The target was an ArnR1-like winged helix-turn-helix domain-containing protein from Chlamydiota bacterium.

Target sequence: MTQRKKSKEERFLQKLYEFAKASGDPENEVDRYKVGKELGEHTRGIDHTVQILTKIGFTKKSENNLIYLTEAGLAFLKHNF

Starting antibody Fv, with VH and VL each numbered sequentially: VH: EVQLVESGGGLVQPGGSLRLSCAASGYTFSTSVMNWVRQAPGKGLEWVGMIMVVSSLARYNQKFKDRFTISVDKSKNTLYLQMNSLRAEDTAVYYCARMDTGSGSFALDYWGQGTLVTVSS VL: DIQMTQSPSSLSASVGDRVTITCRASKTISKFLAWYQQKPGKAPKLLIYSASTLQSGVPSRFSGSGSGTDFTLTISSLQPEDFATYYCQQGKKIPSTFGQGTKVEIK

Here is the predicted structure of the unmutated complex.
Amino acid sequence: MTQRKKSKEERFLQKLYEFAKASGDPENEVDRYKVGKELGEHTRGIDHTVQILTKIGFTKKSENNLIYLTEAGLAFLKHNF
Amino acid sequence: EVQLVESGGGLVQPGGSLRLSCAASGYTFSTSVMNWVRQAPGKGLEWVGMIMVVSSLARYNQKFKDRFTISVDKSKNTLYLQMNSLRAEDTAVYYCARMDTGSGSFALDYWGQGTLVTVSS
Amino acid sequence: DIQMTQSPSSLSASVGDRVTITCRASKTISKFLAWYQQKPGKAPKLLIYSASTLQSGVPSRFSGSGSGTDFTLTISSLQPEDFATYYCQQGKKIPSTFGQGTKVEIK
């Protein structure tokens, strides 16, 4: 049981990391809608979260719907693992 | 134009507390990562921590995590550093700084002027 | 923590000299290395990020190179306004860490 409600950004970053790591490398590209569907988000909400995380510099967009963690995004998450 | 202005520094006794402020303007504060960095007189730079403003989620240099708290007030575009149980070695100029969004690293592209904290009996 | 070691700690140089400062990381940091200039009583100023990318508004006489553990800041022709202390910073792992600084003084 968590002590506080995690933000959409935090939950998305964590799930992105889990999918990327499961595919072999925490920096691997992952479909943003695969991540968001696992979190119960619909397309518009997913795109908004990705826009924020990209503006922050924790994720970068690739071709099509693919995104990946930057080194800063990964370092930010590793503090929690 | 990006501006960062620290305030709240001053003289405090050991064991005391102090809250520093950093007023931000000229950019979208809510989609930024803000940092605190300190510099003891005549010494180098030391990273204190950072905060992802949109979520108010902070990360710390572990040497400070039990005594220092980073927070934000998004409505005021203001970053805070709450310092408790202050020690003489905490005497330093404290800077707020913005993380550059384009690098994917902790490059700090804008800094405030700093505010001096002196911890002395 | 990743330790950043700068060399030299200080140097004396004349206007027009080529100046080279090195920074070594205790573990690989890929290219996530920034360089800062700091003058007395002032905040640091970002010069270089991602090891070699020049920050907007920084004169082209400044350049950076390296990846992994060994990095270099070069000033091709030192100017009067370049006498300052220079710091490297790794941005790969928390806590982010700085080198101890290199003071560049007038000869």

Nothing here was measured in an experiment: both the structures and the effects on binding were computational predictions.

## Step 1: Three VH loops

We begin with VH Ser32Gly/Arg59Lys/Thr101Val. Ser32 had no consistent partner, and Thr101 rested against target Lys55 and Ile56. Arg59 lay against target Phe76 and His79, hydrogen-bonding to the Phe76 backbone.

Predicted affinity fell sharply, and the antibody could no longer be placed reliably on the target. Lysine keeps arginine's charge but lacks its flat guanidinium group, which may have mattered, though any of the three edits could have been responsible. The starting design remained the current lead.

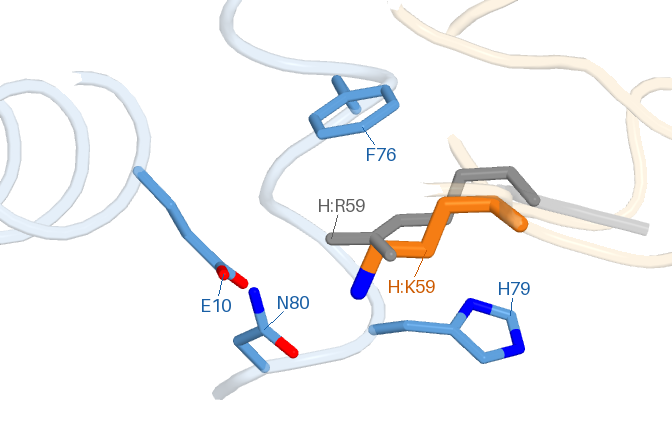
VH Arg59Lys with target Glu10, Phe76, His79 and Asn80, showing the old side chain in gray, the new one in orange and target residues in blue. Dashes in these pictures mark polar contacts in a single prediction; only those that persist from model to model count as bonds in the text.

## Step 2: VH Leu57Tyr

In CDR-H2, VH Leu57Tyr replaced a leucine that touched target Glu10 and Phe76.

The result was a predicted loss, so leucine stayed. Tyrosine kept both partners, but target His79 lost contact with VH Arg59 and with VL Ile94, which now met target Phe76. The larger ring may have disturbed its neighbors' fit.

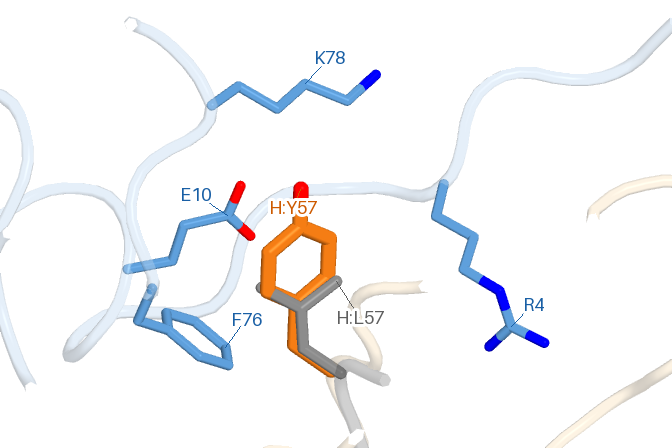
VH Leu57Tyr beside target Arg4, Glu10, Phe76 and Lys78.

## Step 3: VH Gly102Tyr

Next, VH Gly102Tyr added a ring to CDR-H3, where glycine had only grazed target Lys60.

Predicted affinity rose, and this became the current lead. Tyrosine itself still only grazed Lys60, but VH Thr31 now reached target Ile52, and VH Met99 reached target Gly57. Replacing a flexible glycine perhaps steadied the loop; the ring's own contacts did not explain the gain.

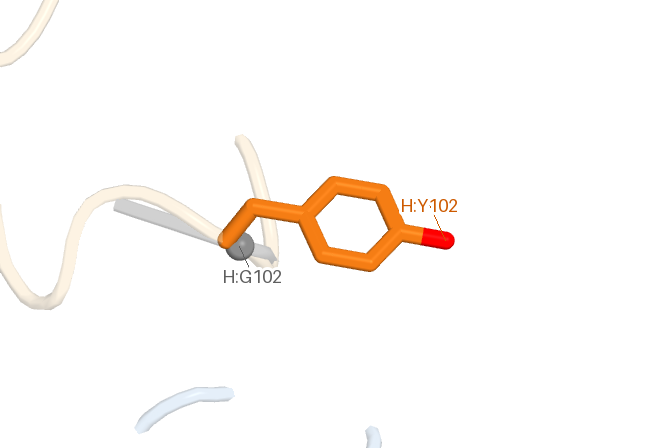
VH Gly102Tyr, with no target residue near enough to be drawn.

## Step 4: VH 54 and 99, VL 92

VH Val54His/Met99Tyr came with VL Lys92Asn. Val54 had touched target Glu9 and Ile52, and Met99 target Gly57 and Phe58. Lys92, in CDR-L3, had brushed target Glu71 and Ala75.

A large predicted loss ruled the set out. The antibody shifted, with His54 hydrogen-bonding to target Glu9 and Asn92 meeting target His79. Tyr99, however, had no lasting partner, VH Val33 left target Phe58, and VH Met52 left target Ile56. A new hydrogen bond apparently could not make up for the lost hydrophobic packing.

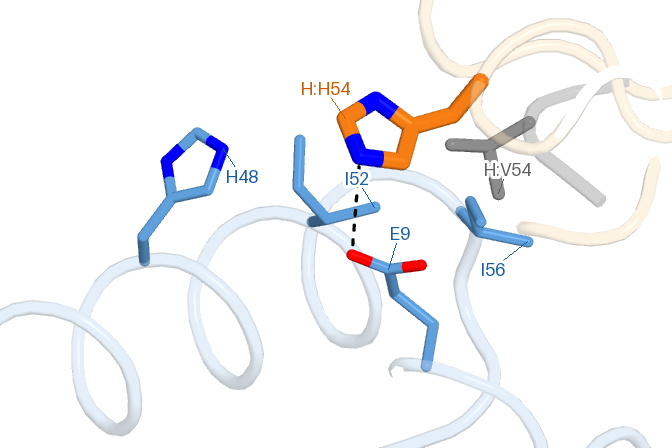
VH Val54His among target Glu9, His48, Ile52 and Ile56.

## Step 5: VH 104 and VL 32

VH Gly104Ser was paired with VL Phe32Trp. The glycine shared a backbone-to-backbone hydrogen bond with target Ala72, while the phenylalanine, in CDR-L1, leaned on target Glu71.

Predicted affinity dropped steeply, no dependable binding arrangement emerged, and neither edit was kept. Both added bulk beside the same target helix, so crowding was plausible, but the cause could not be assigned to either.

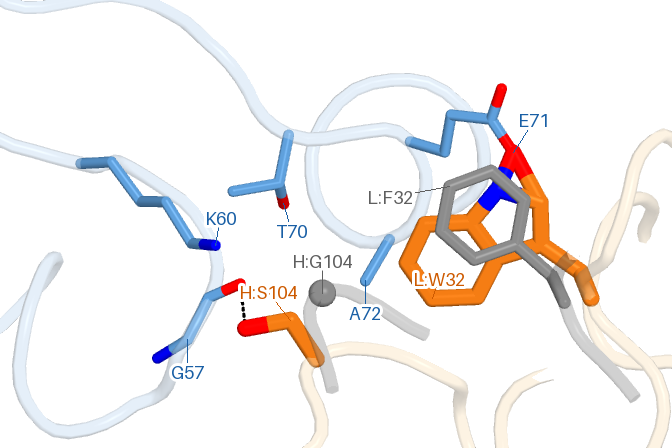
VH Gly104Ser and VL Phe32Trp near target Thr70, Glu71 and Ala72.

## Step 6: VH Thr101Phe

VH Thr101Phe changed a CDR-H3 threonine that sat against target Lys55.

This edit alone brought a large predicted loss and was discarded. The complex became too uncertain for its contacts to be read. A phenyl ring may have been too big here, or the threonine hydroxyl may have mattered; valine had also removed it in step 1.

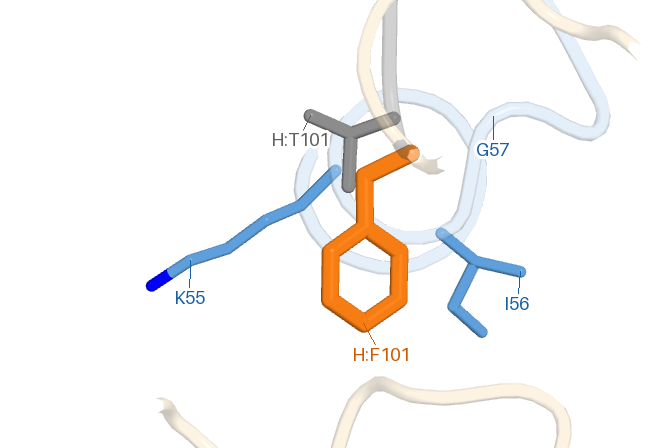
VH Thr101Phe beside target Lys55, Ile56 and Gly57.

## Step 7: VH Thr31Ser/Leu57Lys

VH Thr31Ser/Leu57Lys altered two loops. Thr31, in CDR-H1, had contacted target Ile52, and Leu57 target Glu10 and Phe76.

Predicted affinity fell far below that of the current lead. In a shifted complex, Ser31 met target Lys55, and Lys57 hydrogen-bonded to the backbone of target Lys5. VH Arg59 lost its hold on target Phe76 and ended up near the like charge of target Arg4, while VH Val33 left target Phe58. Loosening the grip on both phenylalanines probably contributed.

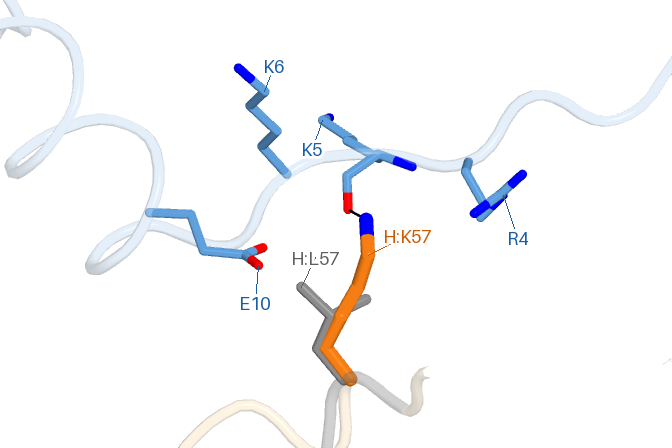
VH Leu57Lys near target Arg4, Lys5, Lys6 and Glu10, with the old binder laid onto the new pose.

## Step 8: VH 52 and VL 92

Two tyrosines entered through VH Met52Tyr and VL Lys92Tyr. Met52 had nestled among target Ile56, Phe58 and Phe76, whereas Lys92 had skimmed target Glu71 and Ala75.

The pair was rejected with a heavy predicted loss and no trustworthy model of the complex. Flexible methionine can follow an uneven hydrophobic surface that a rigid, polar-tipped ring might not fit, although that edit was never tested alone.

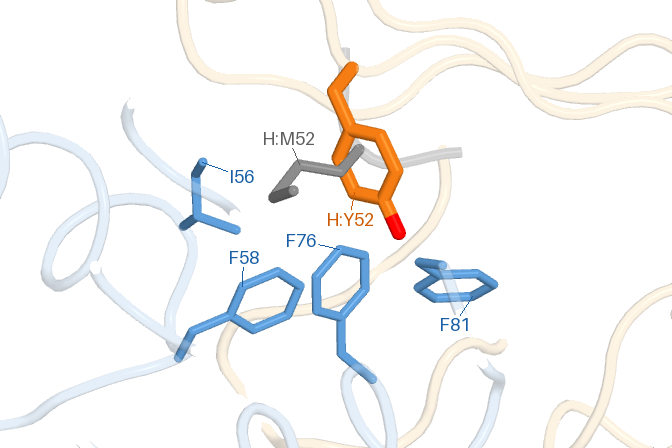
VH Met52Tyr among target Ile56, Phe58, Phe76 and Phe81.

## Step 9: VH Phe106Gly

VH Phe106Gly removed a CDR-H3 side chain that lay across target Ala72 and Ala75.

Predicted affinity plunged, and phenylalanine was retained. Glycine scarcely reached Ala72, and other antibody residues lost contacts with target Ile52, Gly57 and His79. Small alanines leave room for a ring against a helix, and this ring seemed to brace the wider interface too.

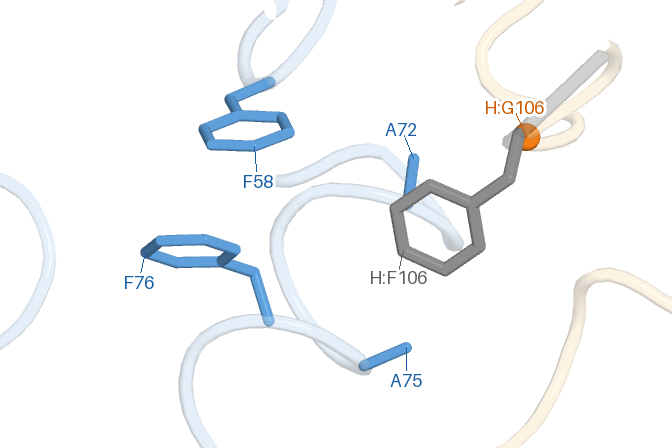
VH Phe106Gly with target Phe58, Ala72, Ala75 and Phe76.

## Step 10: VH Leu57Phe

VH Leu57Phe put a ring without a hydroxyl where leucine met target Glu10 and Phe76.

The predicted loss was large, leaving the current lead unchanged. Phenylalanine kept those partners and added target Arg4, but contacts rearranged elsewhere. As with tyrosine, VH Arg59 parted from target His79, suggesting that the ring's shape was the difficulty. The contacts did not clearly explain why phenylalanine fared worse.

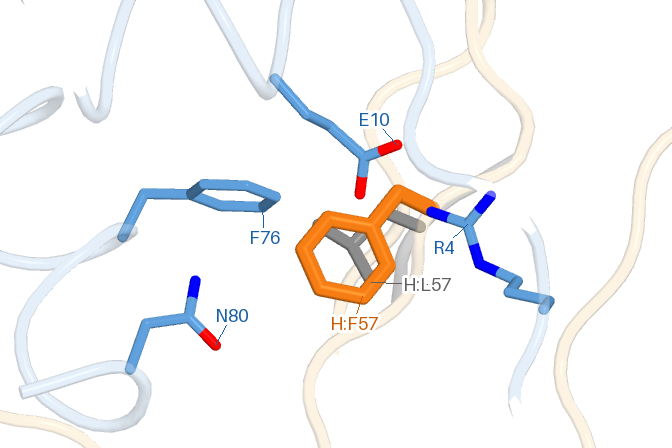
VH Leu57Phe beside target Arg4, Glu10, Phe76 and Asn80.

## Step 11: VH 106 and VL 92

VH Phe106Tyr accompanied VL Lys92Phe. Phe106 had covered target Ala72 and Ala75, and Lys92 had lightly touched target Glu71 and Ala75.

Predicted affinity fell a long way, the antibody's placement became uncertain, and both edits were dropped. Burying a hydroxyl against alanines could have been costly. So could an aromatic residue at VL 92, a feature shared with step 8.

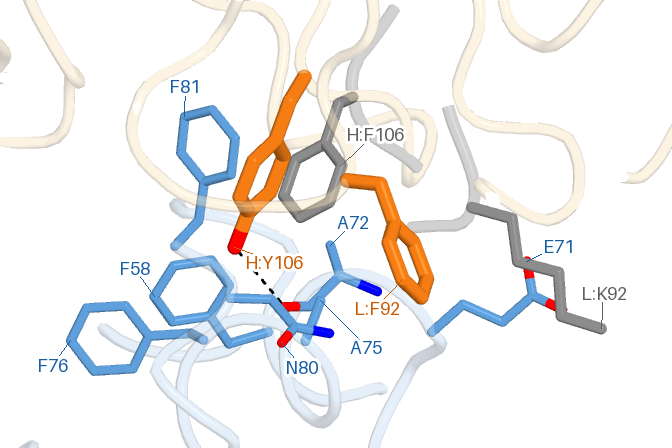
VH Phe106Tyr and VL Lys92Phe near target Phe58, Glu71, Ala72, Ala75 and Phe76.

## Step 12: VH Ser55Asn/Ser105Phe

VH Ser55Asn/Ser105Phe enlarged two serines with only glancing contacts: Ser55 with target Arg4 and Ser7, and Ser105 with target Ala72.

A large predicted loss followed, so neither edit went forward. With no reliable complex, contacts offered no explanation. One or both positions may have needed a small residue to preserve the shape of the loop.

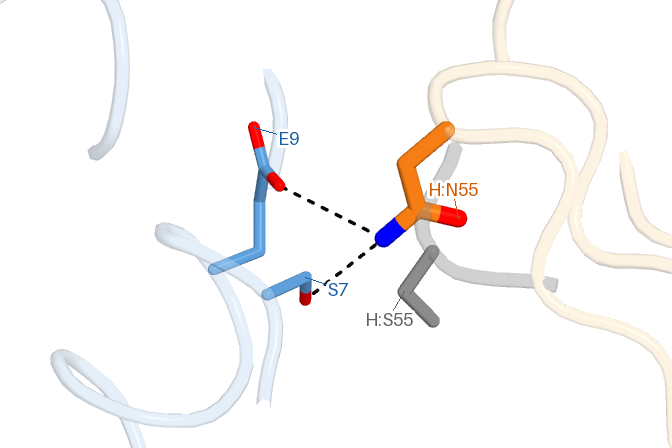
VH Ser55Asn near target Ser7 and Glu9.

## Step 13: VH 31 and VL 92

VH Thr31Glu arrived with VL Lys92Arg. Thr31 had rested on target Ile52, and Lys92 had made only faint contact with target Glu71 and Ala75.

This gave a predicted gain, and both edits joined the current lead. Glu31 formed a salt bridge with target Lys55, Arg92 formed one with target Glu71, and VH Val33 picked up target Ile56. Matching charges at two separate sites probably helped, though their contributions could not be separated.

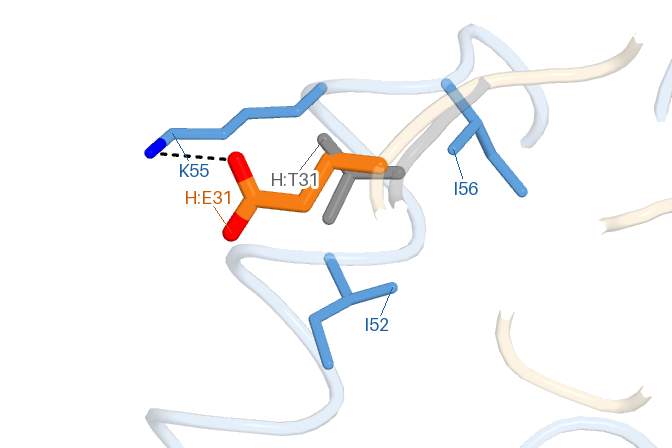
VH Thr31Glu beside target Ile52, Lys55 and Ile56.

## Step 14: VH 55 and VL 92

Then came VH Ser55Ala and VL Arg92Gln. Ser55 had brushed target Arg4 and Ser7, while Arg92 held the salt bridge to target Glu71.

Predicted affinity rose, making this the current lead. Ala55 just reached Ser7, Gln92 lay against Glu71 and hydrogen-bonded to it, and VH Gly104 gained a backbone-to-backbone hydrogen bond with that same glutamate. A neutral donor therefore seemed sufficient for Glu71, although the alanine may have supplied some or all of the gain.

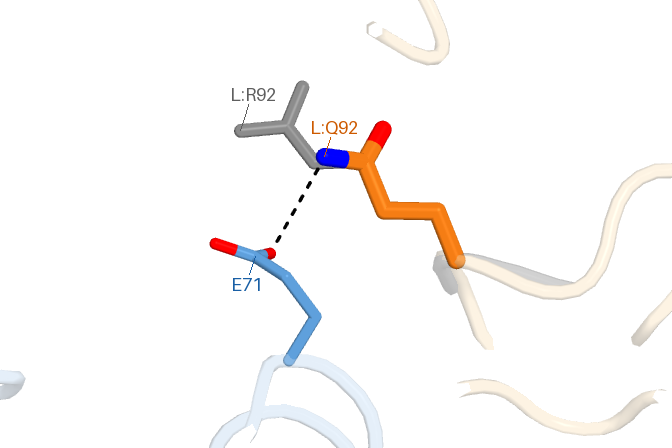
VL Arg92Gln beside target Glu71.

## Step 15: VH Glu31Ile

VH Glu31Ile replaced a glutamate that, in the current lead, hydrogen-bonded to target Gln51 and touched Ile52 and Lys55 on the same helix.

The outcome was a steep predicted loss, and glutamate stayed. Isoleucine retained only the Lys55 contact, and VH Thr101 lost touch with that lysine. A hydrocarbon side chain can neither accept a hydrogen bond nor complement a positive charge, which likely explained the fall.

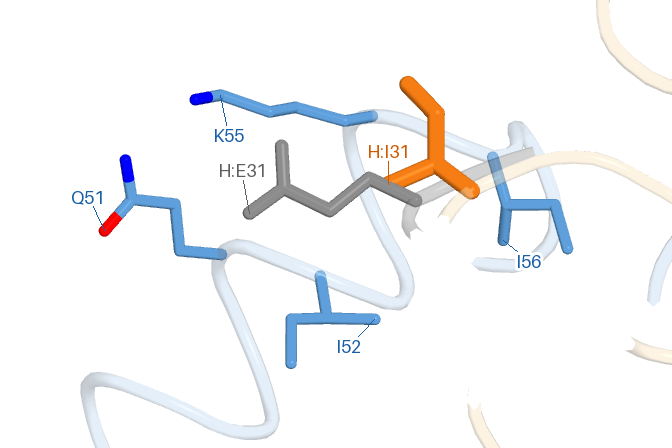
VH Glu31Ile with target Gln51, Ile52, Lys55 and Ile56.

## Step 16: VH 30 and 100, VL 32

VH Ser30Thr/Asp100Met was combined with VL Phe32Leu. Ser30 had skimmed target Ile52, Asp100 had skimmed target Ile56, and Phe32 had leaned on target Glu71.

A predicted gain carried all three into the current lead. Thr30 had no stable partner, Met100 still only skimmed Ile56, and Leu32 kept Glu71. The notable change was at VH Tyr102, which settled against target Thr54 and Lys55 and made a backbone-to-backbone hydrogen bond with the latter. It gave up a backbone hydrogen bond to target Lys60, VH Thr101 lost one to the Lys55 backbone, and VH Met99 left target Gly57. The benefit may have come from this reseating of CDR-H3, with no single edit identifiable as the cause.

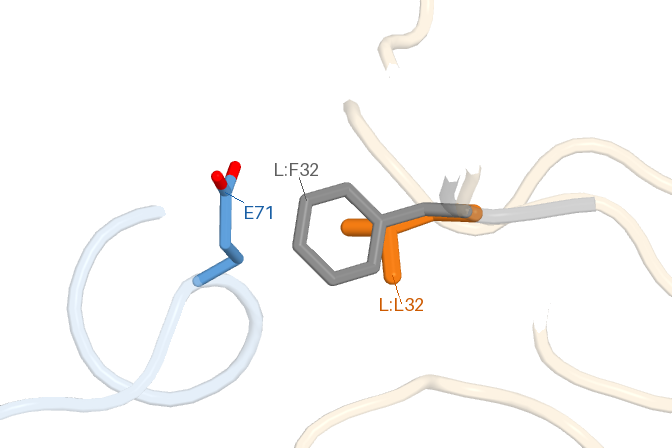
VL Phe32Leu next to target Glu71.

## Step 17: VH 52 and 54, VL 94

VH Met52Ile/Val54Ile and VL Ile94Val exchanged hydrophobic residues. Met52 had contacted target Ile56, Phe58 and Phe76; Val54, target Glu9; and Ile94, target Ala75 and His79.

Predicted affinity fell sharply, and the current lead stood. VH Ile52 missed target Ile56, VH Ile54 added target Ile52, and VL Val94 moved to target Asn80 and Phe81. VH Val33 also lost target Phe58. Despite new hydrogen bonds, these modest changes of shape together seemed to spoil the central packing.

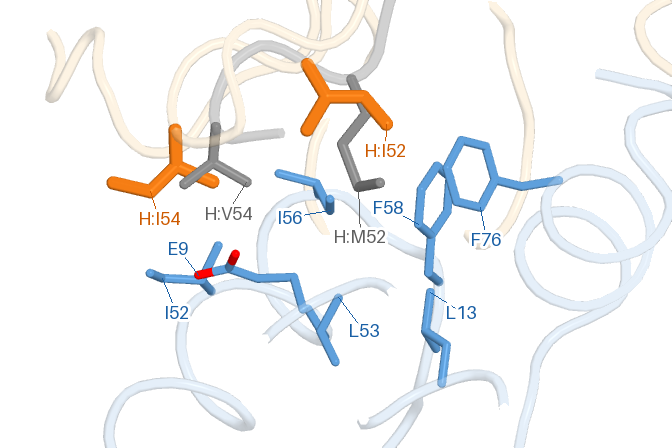
VH Met52Ile/Val54Ile among target Glu9, Ile52, Ile56, Phe58 and Phe76.

## The resulting design

The best design came from step 16 and represented a large predicted gain over the start. It carried VH Ser30Thr/Thr31Glu/Ser55Ala/Asp100Met/Gly102Tyr and VL Phe32Leu/Lys92Gln, and its interface was modelled with confidence.

Final sequences: VH: EVQLVESGGGLVQPGGSLRLSCAASGYTFTESVMNWVRQAPGKGLEWVGMIMVVASLARYNQKFKDRFTISVDKSKNTLYLQMNSLRAEDTAVYYCARMMTYSGSFALDYWGQGTLVTVSS VL: DIQMTQSPSSLSASVGDRVTITCRASKTISKLLAWYQQKPGKAPKLLIYSASTLQSGVPSRFSGSGSGTDFTLTISSLQPEDFATYYCQQGQKIPSTFGQGTKVEIK

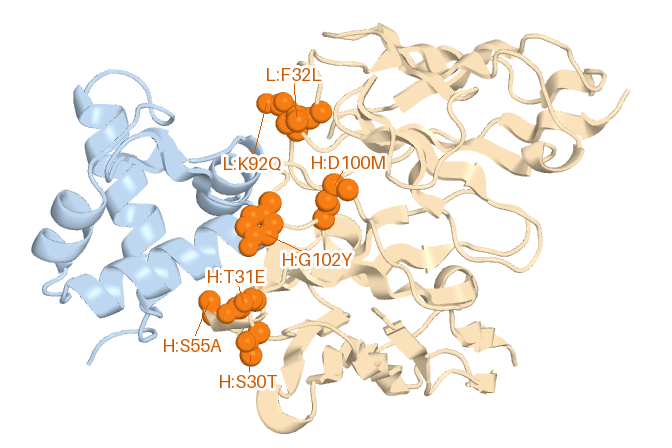
The whole final complex, with the target in pale blue, the binder in pale orange and side chains that differ from the start as orange spheres.

So what did this target want? At the center, the predictions favored closely fitted aliphatic side chains over target Ile56, Phe58 and Phe76, supplied by VH Val33, Met50, Met52, Leu57 and Met99. Alongside them, they favored VH Arg59 bonding to the target Phe76 backbone, the VH Phe106 ring over target Ala72 and Ala75, and VL Ile94 against target Ala75 and His79.

Around that center, they favored polar partners: glutamate at VH 31 for target Lys55, and glutamine at VL 92 for target Glu71. CDR-H3 did best with a compact Thr101 and with Tyr102 and Gly104 making backbone hydrogen bonds to the target.

The predictions argued against rings at VH 57, phenylalanine at VH 101, isoleucine at VH 31 and removal of the VH 106 ring. Less certainly, because the edits came in groups, they discouraged aromatics at VL 92, added bulk at VH 55, 104 or 105, and replacement of VH Met52 or Met99. Above all, they favored adding polar contacts only while the packing on target Phe58 and Phe76 stayed intact.